The target, a PCC domain-containing protein from Actinoplanes: MDIESDGSRIFVRVDRGEDVVATVRLAVERLDLSAAVVTSGVGMVQAAELGSAAGGGKRSFPGLLDLSSLSGSVLRRHGTQVARLQAVLNDARNRTVGGRLIAARCHGVVGVLLAAVDLSMDVSEPPR

The starting design, an 88-residue minibinder: SNKENAILIEVSNDLAQVAIIMPPEGLVIKKQLSGMTEKQQKAVEKFVKKIEKRFKGKGSKDLSEKEIQELKDLAKELFELLKKLKNE

Predicted starting complex, target first:
């Protein structure tokens, strides 16, 4: 991966063979950010895995898909980065799939744009 | 504190996830409500519209400390709404 930042806007280049979600988490970790917002992601991926918003099941797409939208957040929780990313992907027949992006391997290059977060808050039930 | 930075507030439970995202230039609220009934979704949407109306035309660069606290308080109210709906 390659990271360029002006302090507020962050561009991450995901290289061929790298996982998009893992690379985004690692980029935020390397910048030592407690939180970041993903605003855009574009490029080609393969072996995408999409989850449901309620959790549980996932769908696997072994072939090539065009990533046209990527958005969501990366938060540090208990010393690790947790990504919650929503993706829109298209196949060669222009059929659209979308969902929570669990994984996708970069094919060629993927560009991801993030905004740094100065104030973050997570209002949820405590873990058990 | 950098006025070019975003505000991010995530509000969630087992049924719903709501992200309040405020870049310097505006406000976006993303919702995943698929675990809820149509009636429950309408209640959440009504509250989200209240937040959107209150901060219409504002981004993180435009908020006073009082307005930031108000946004935090509204997020806590939204969480209580999600909790109430979960128990119904």
């Amino acid at each position: 991966m390659d990271i360029e930042s002006d302090g507020s806007r962050i561009f991450v280049r995901v290289d061929r063979g790298e996982d998009v979600v893992a690379t985004v988490r690692l980029a935020v970790e390397r910048l030592d950010l407690s939180a970041a917002v993903v605003t855009s992601g574009v490029g080609m991926v393969q072996a995408a895995e999409l989850g449901s918003a309620a959790g549980g099941g996932k769908r696997s797409f072994p072939g090539l898909l065009d990533l046209s939208s990527l958005s969501g957040s990366v938060l540090r929780r208990h010393g690790t980065q947790v990504a919650r990313l929503q993706a829109v992907l298209n196949d060669a027949r222009n059929r659209t799939v979308g969902g929570r992006l669990i994984a996708a391997r970069c094919h060629g290059v993927v560009g991801v744009l993030l905004a740094a977060v100065d104030l973050s808050m997570d209002v949820s039930e405590p873990p058990r | 504190s950098n006025k070019e930075n975003a505000i991010l507030i995530e509000v969630s439970n087992d049924l719903a996830q709501v992200a309040i995202i405020m870049p310097p230039e505006g406000l976006v609220i993303k919702k995943q409500l698929s675990g809820m009934t149509e009636k429950q979704q309408k209640a959440v949407e009504k509250f989200v519209k209240k937040i959107e109306k209150r901060f219409k035309g504002k981004g993180s660069k435009d908020l006073s400390e009082k307005e930031i606290q108000e946004l935090k308080d509204l997020a806590k109210e939204l969480f209580e709404l999600l909790k109430k709906l979960k128990n119904e």

The binder's first strand pairs backbone to backbone with the target's A116 to V123 stretch. Beside this seam, the target offers hydrophobic V37, L75 and V117, polar S73, and charged R84 and D122. The binder's second helix lies over target L119, M121 and V123 to E125. All structures and outcomes here are computed predictions, not assay measurements.

## Round 1: E10A+F79L

Binder E10, in the first strand, touches target L75 and forms a salt bridge with R84, but sits near negative D122. Binder F79, in the second helix, covers target V123 to E125. How does E10A+F79L affect the bound state?

Result: It is predicted to be destabilised, so the starting design remains the working design. No reliable pose emerges. Losing the salt bridge or shrinking the helix contact could be responsible.

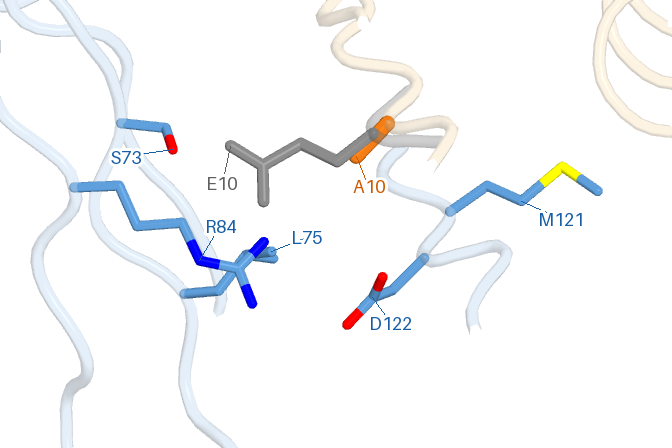
E10A overlaid on the earlier pose near target L75, R84 and D122, with the old side chain gray, the new one orange and target residues blue. The close-ups each come from a single predicted structure, whose polar contacts are dashed; only those that persist from model to model count as bonds in the text.

## Round 2: N2Y+N5Y

In the binder's opening loop, N2 and N5 hydrogen-bond to target S8 and contact D118. Suppose N2Y+N5Y is introduced: what happens to binding?

Result: Predicted binding weakens, and both mutations are dropped. The binder cannot be placed with confidence, so a poor fit of the bulky rings is only a guess.

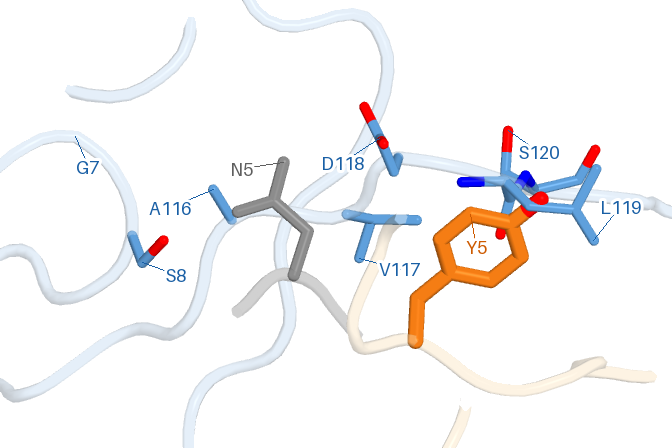
N5Y overlaid on the earlier pose near target S8, A116 and D118.

## Round 3: A6M+E10K

Binder A6 pairs its backbone with target A116 and D118, while binder E10 forms its salt bridge with target R84. What would you expect A6M+E10K to do to binding strength?

Result: It is expected to fall, and the working design stands. The pose is uncertain. Lysine may be repelled by target R84, though this round cannot separate the mutations.

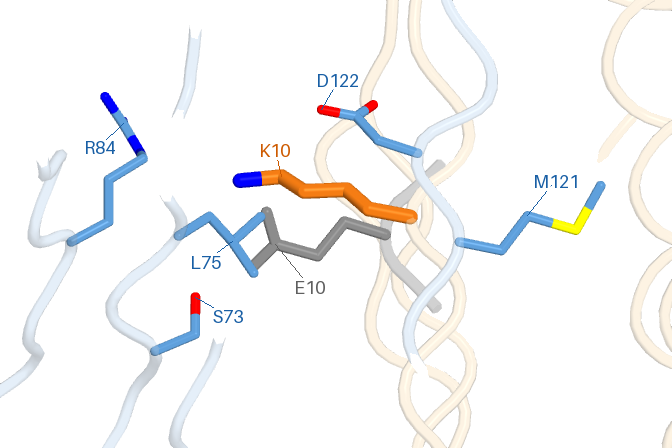
E10K beside target L75, R84 and D122.

## Round 4: A6M+A16G

Binder A6 holds the target through its backbone alone, and A16, in the second strand, has no lasting contact. How would you characterise the impact of A6M+A16G on the bound state?

Result: The modelled complex is stabilised, and this becomes the working design. M6 rests against target V37 and V117 and pairs with D118 and L119, while the opening loop releases target S8. Methionine plausibly covers hydrophobic surface beyond alanine's reach, although G16 may contribute. E10K now looks the likelier problem in round 3.

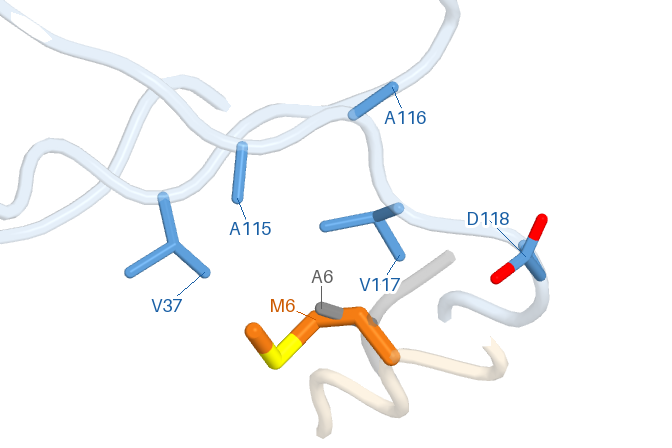
A6M beside target V37, V117 and D118.

## Round 5: A19H+E67D+I68V

Binder A19, in the second strand, and E67, in the second helix, make no steady contact; neighbouring I68 grazes target L119. Suppose A19H+E67D+I68V is made: how does binding respond?

Result: It is predicted to weaken, so none is kept. H19 only brushes target S73, and the helix positions gain nothing. Elsewhere, contacts shift both ways: binder E10 gains a salt bridge to target R84 as binder Q17 loses its hydrogen bond there. These exchanges do not clearly explain the decline.

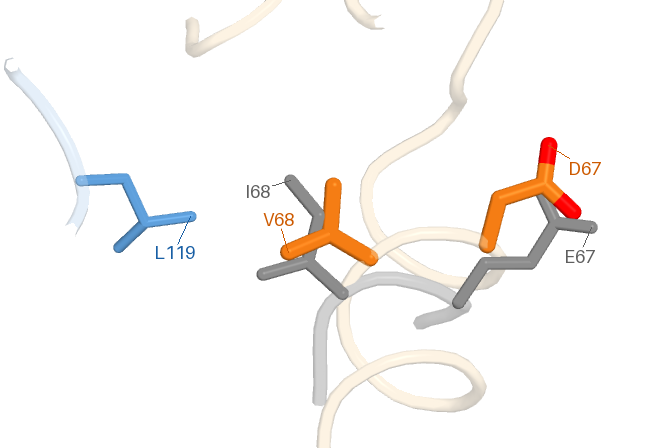
I68V and E67D, with target L119.

## Round 6: E10R+Q17D+A19H

Binder E10 currently hydrogen-bonds to target S73 and touches L75. In the binder's second strand, Q17 hydrogen-bonds to target R84, while binder A19 has no partner. What should E10R+Q17D+A19H do to binding strength?

Result: Predicted binding strengthens, and all three join the working design. R10 keeps the earlier contacts, lies against target R84, bonds to the V82 backbone and forms a salt bridge with D122. D17 forms a salt bridge with target R84, and H19 settles against target G72 and S73, hydrogen-bonding to the latter.

The likely benefit is that both target charges now have opposite partners. Arginine's long, forked side chain may also make bonds that lysine could not, but no mutation is isolated here.

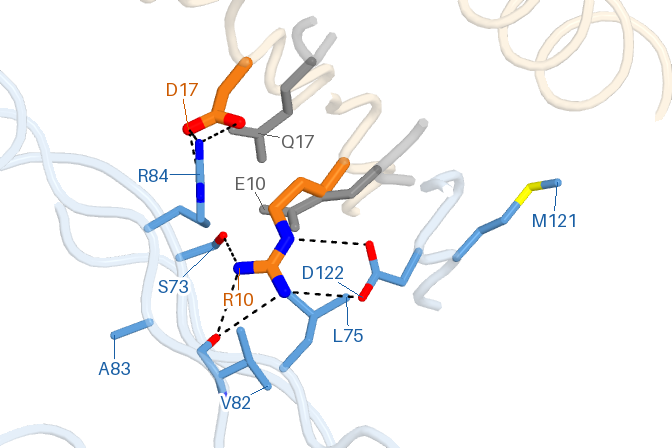
E10R and Q17D among target S73, V82, R84 and D122.

## Round 7: E4D+R10E

Binder E4, in the opening loop, skims target S8 and D118; binder R10 bonds to target S73, V82 and D122. What does E4D+R10E do to the bound state?

Result: It is greatly destabilised in the prediction, and the pair is discarded. D4 stays peripheral. E10 forms a salt bridge with target R84 but loses the V82 bond and faces D122 with a like charge. With binder D17 also beside target R84, negative charge is probably overcrowded.

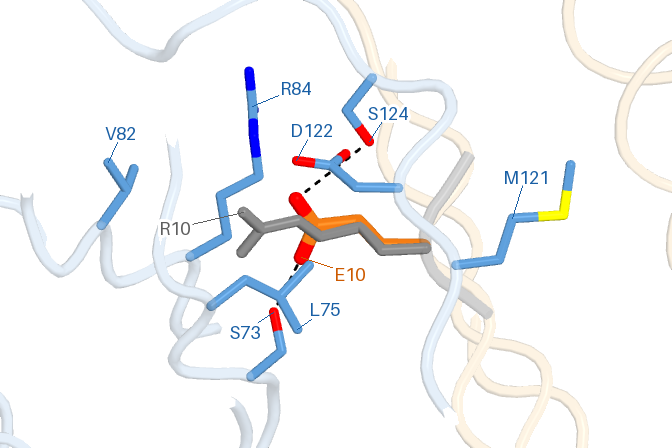
R10E near target R84, D122 and S124.

## Round 8: M6A+H19A

Binder M6 touches target V117, and binder H19 sits against target G72 and S73. Suppose both revert through M6A+H19A: what becomes of binding?

Result: Computed binding weakens sharply, so M6 and H19 stay. A6 touches target V37 and resumes its original backbone pairing, while A19 loses contact. Binder R10 also loses its bonds to target V82 and D122, suggesting that one or both larger side chains help seat the strand.

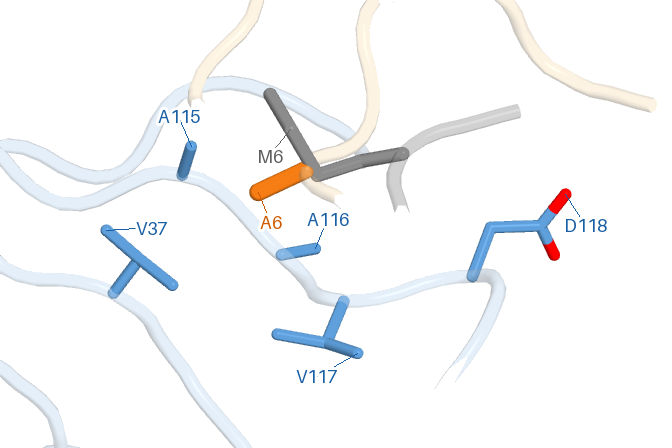
M6A beside target V37, A116 and V117.

## Round 9: N5V+R10E

Binder N5 now only grazes target D118, while binder R10 holds target V82 and D122. What do you expect of binding strength after N5V+R10E?

Result: A large drop is predicted, and the working design is unchanged. V5 makes only glancing contacts, and E10 again sits close to target D122. The same outcome as round 7, with a different companion mutation, points to R10E as the probable cause.

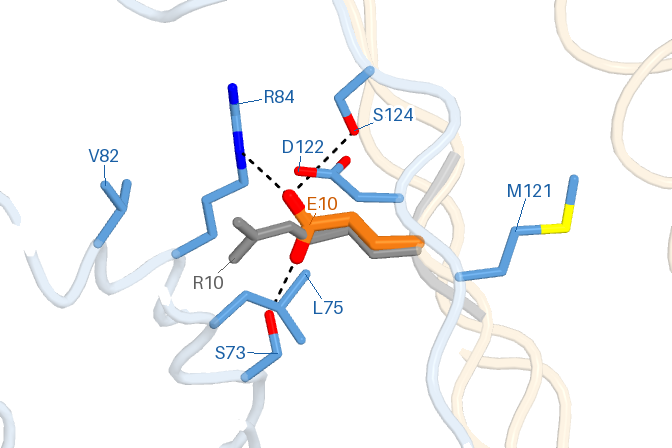
R10E among target V82, R84 and D122.

## Round 10: R10N+Q32Y

Besides its polar bonds, binder R10 leans on target L75 and R84. Binder Q32, in the third strand, touches target Q86. How does the bound state fare with R10N+Q32Y?

Result: It is predicted to be much less stable, and neither is retained. Y32 still meets target Q86. N10 hydrogen-bonds to target D122 but gives up S73, L75, V82 and R84, so a short, neutral side chain seems unable to span this site.

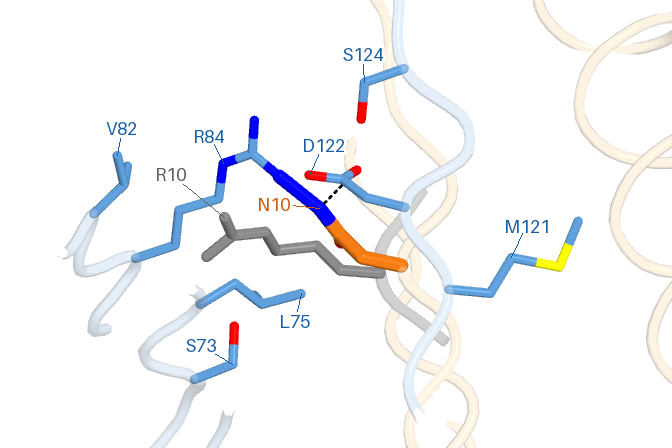
R10N near target L75, R84 and D122.

## Round 11: E4K+F79L

Binder E4 lies at the fringe of the interface, while F79 covers target V123, S124 and E125. If E4K+F79L is introduced, what happens to binding?

Result: Little change is predicted, and the working design stays. K4 hardly reaches target D118. L79 keeps only target V123, while binder K83 and S12 pick up E125 on the target, perhaps compensating. The ring appears dispensable here, which casts suspicion on E10A in round 1.

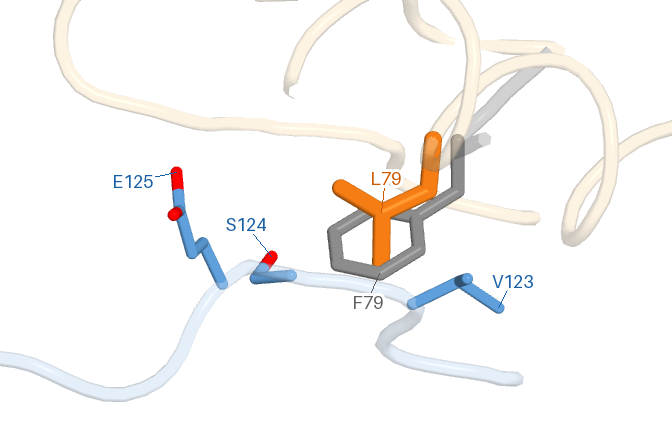
F79L against target V123, S124 and E125.

## Round 12: D17Q+K56P+K61L

Binder D17 forms a salt bridge with target R84; binder loop residues K56 and K61 make no steady contact. What, if anything, should D17Q+K56P+K61L do to binding strength?

Result: Modelled binding is far weaker, and all three are dropped. Q17 touches target R84 without the charge pairing, and binder H19 no longer rests on target S73. The lost salt bridge is a plausible cause, but the loop mutations could also disturb the binder's fold.

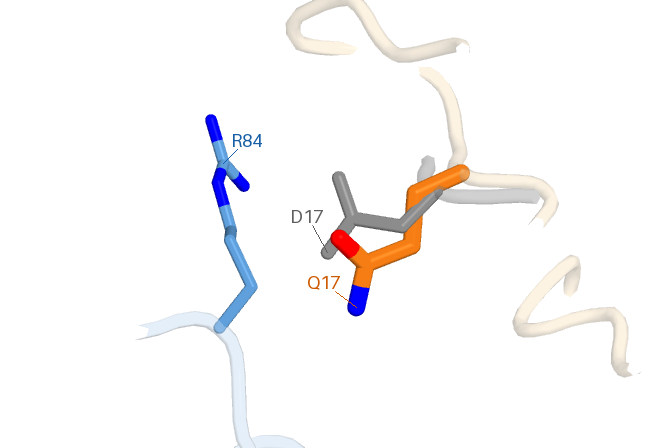
D17Q beside target R84.

## Round 13: E4Y+Q32F

Binder E4 lightly brushes target S8 and D118, and binder Q32 meets target Q86. How would you describe the effect of E4Y+Q32F on the bound state?

Result: It is predicted to be stabilised, and both enter the working design. Y4 lies against target D118 and L119, while F32 keeps the Q86 contact. Tyrosine may bury surface that glutamate, aspartate and lysine at this position leave open, although F32 could share or supply the gain.

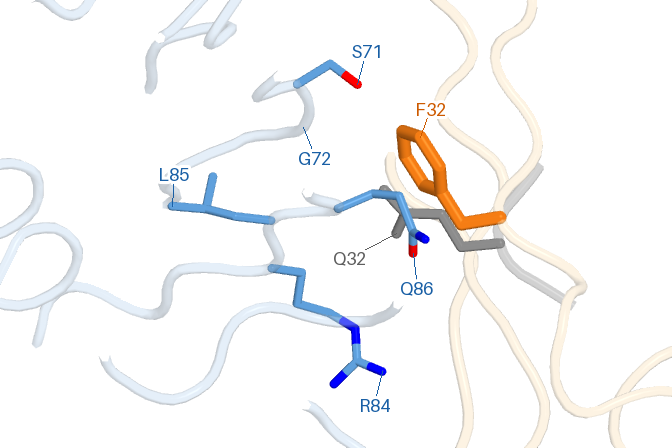
Q32F near target S71, G72 and Q86.

## Round 14: I7M+R10V+I21M

In the binder's strands, I7 touches target L119, I21 touches target V37, and R10 bonds to target S73, V82 and D122. Suppose I7M+R10V+I21M is made: what happens to binding?

Result: It weakens in the prediction, and none is kept. Both methionines preserve the old contacts. V10 touches target L75 and R84 but makes no side-chain hydrogen bonds, and binder D17 loses its salt bridge. Disruption of this polar network is the likely cost.

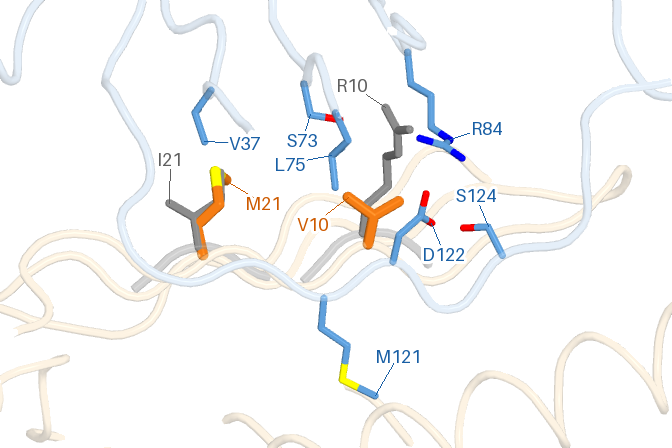
R10V and I21M with target V37, L75 and R84.

## Round 15: I7V+L8M+R10L

Binder I7 rests on target L119, and binder L8 sits among target V37, L75 and V117. Binder R10 reaches target D122. What would you expect I7V+L8M+R10L to do to binding strength?

Result: A steep fall is predicted, and the working design holds. V7 and M8 keep their contacts, M8 adds target S73, and binder D17 gains a salt bridge to target R100. L10 touches target L75 and R84, but losing arginine's polar bonds probably outweighs the additions.

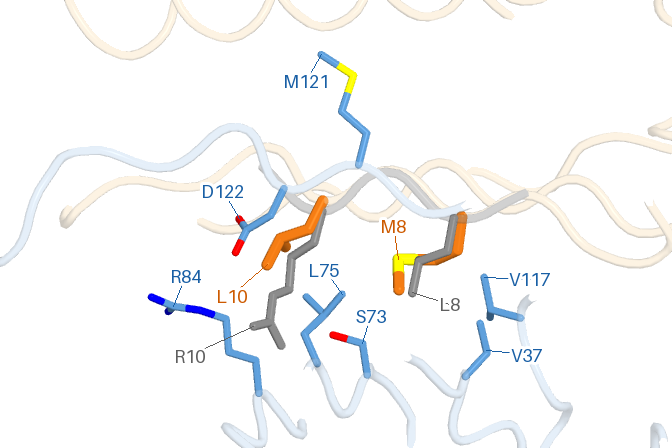
L8M and R10L among target V37, L75, R84 and V117.

## Round 16: R10Q+P23T+G35N

Binder R10 links target S73, V82 and D122. In the binder's loops, P23 has no steady partner and G35 skims target A53 and A54. How does R10Q+P23T+G35N affect the bound state?

Result: The computed complex is strongly destabilised, and the mutations are discarded. T23 gains no contact, and N35 meets target A54. Q10 keeps target S73 and L75 but loses V82, R84 and D122, while binder H19 loses its hydrogen bond. Glutamine seems to lack the necessary reach and charge.

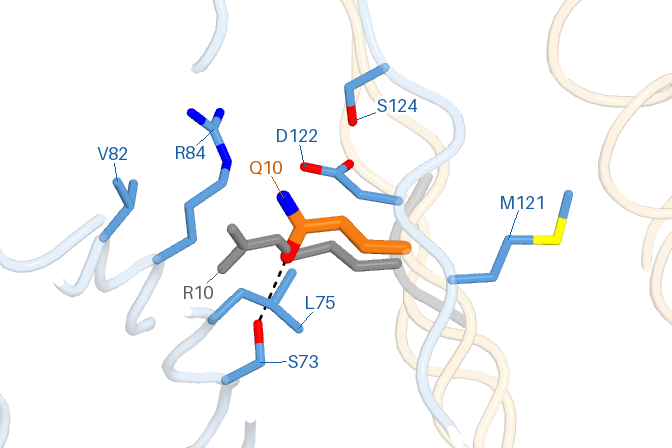
R10Q near target S73, L75 and D122.

## The final design and its lessons

The best design overall comes from round 13: SNKYNMILIRVSNDLGDVHIIMPPEGLVIKKFLSGMTEKQQKAVEKFVKKIEKRFKGKGSKDLSEKEIQELKDLAKELFELLKKLKNE

It carries E4Y+A6M+E10R+A16G+Q17D+A19H+Q32F, has a confidently modelled interface, and is predicted to bind far better than the starting design.

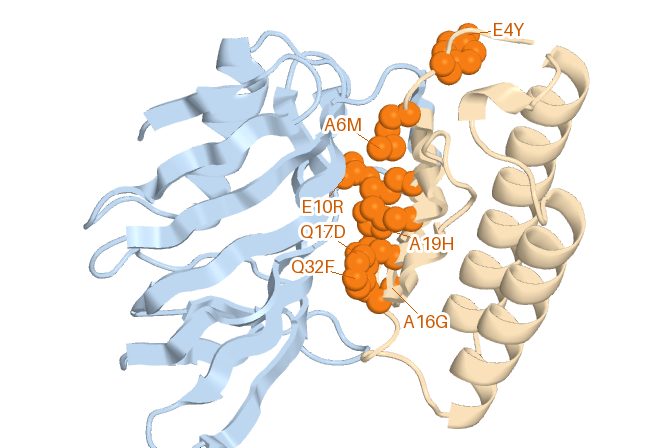
The final complex, with the target pale blue, the binder pale orange and side chains that differ from the start as orange spheres.

The predictions favor a binder whose residues 6 to 12 pair along target D118 to E125, with hydrophobic side chains at binder positions 6 to 9 and 21 covering target V37, L75, V117, L119 and M121. They most consistently favor arginine at binder position 10, reaching target S73, V82 and D122, supported by aspartate at 17 opposite target R84 and histidine at 19 on target S73. Aromatic residues at binder positions 4 and 32 are favored as a pair, while position 79 appears to tolerate leucine.

Because mutations always come in groups, each preference is an inference. The predictions argue against reducing binder positions 6 and 19 together to alanine, removing the charge at 17, and above all replacing arginine at 10 with an acidic, shorter polar or purely hydrophobic side chain.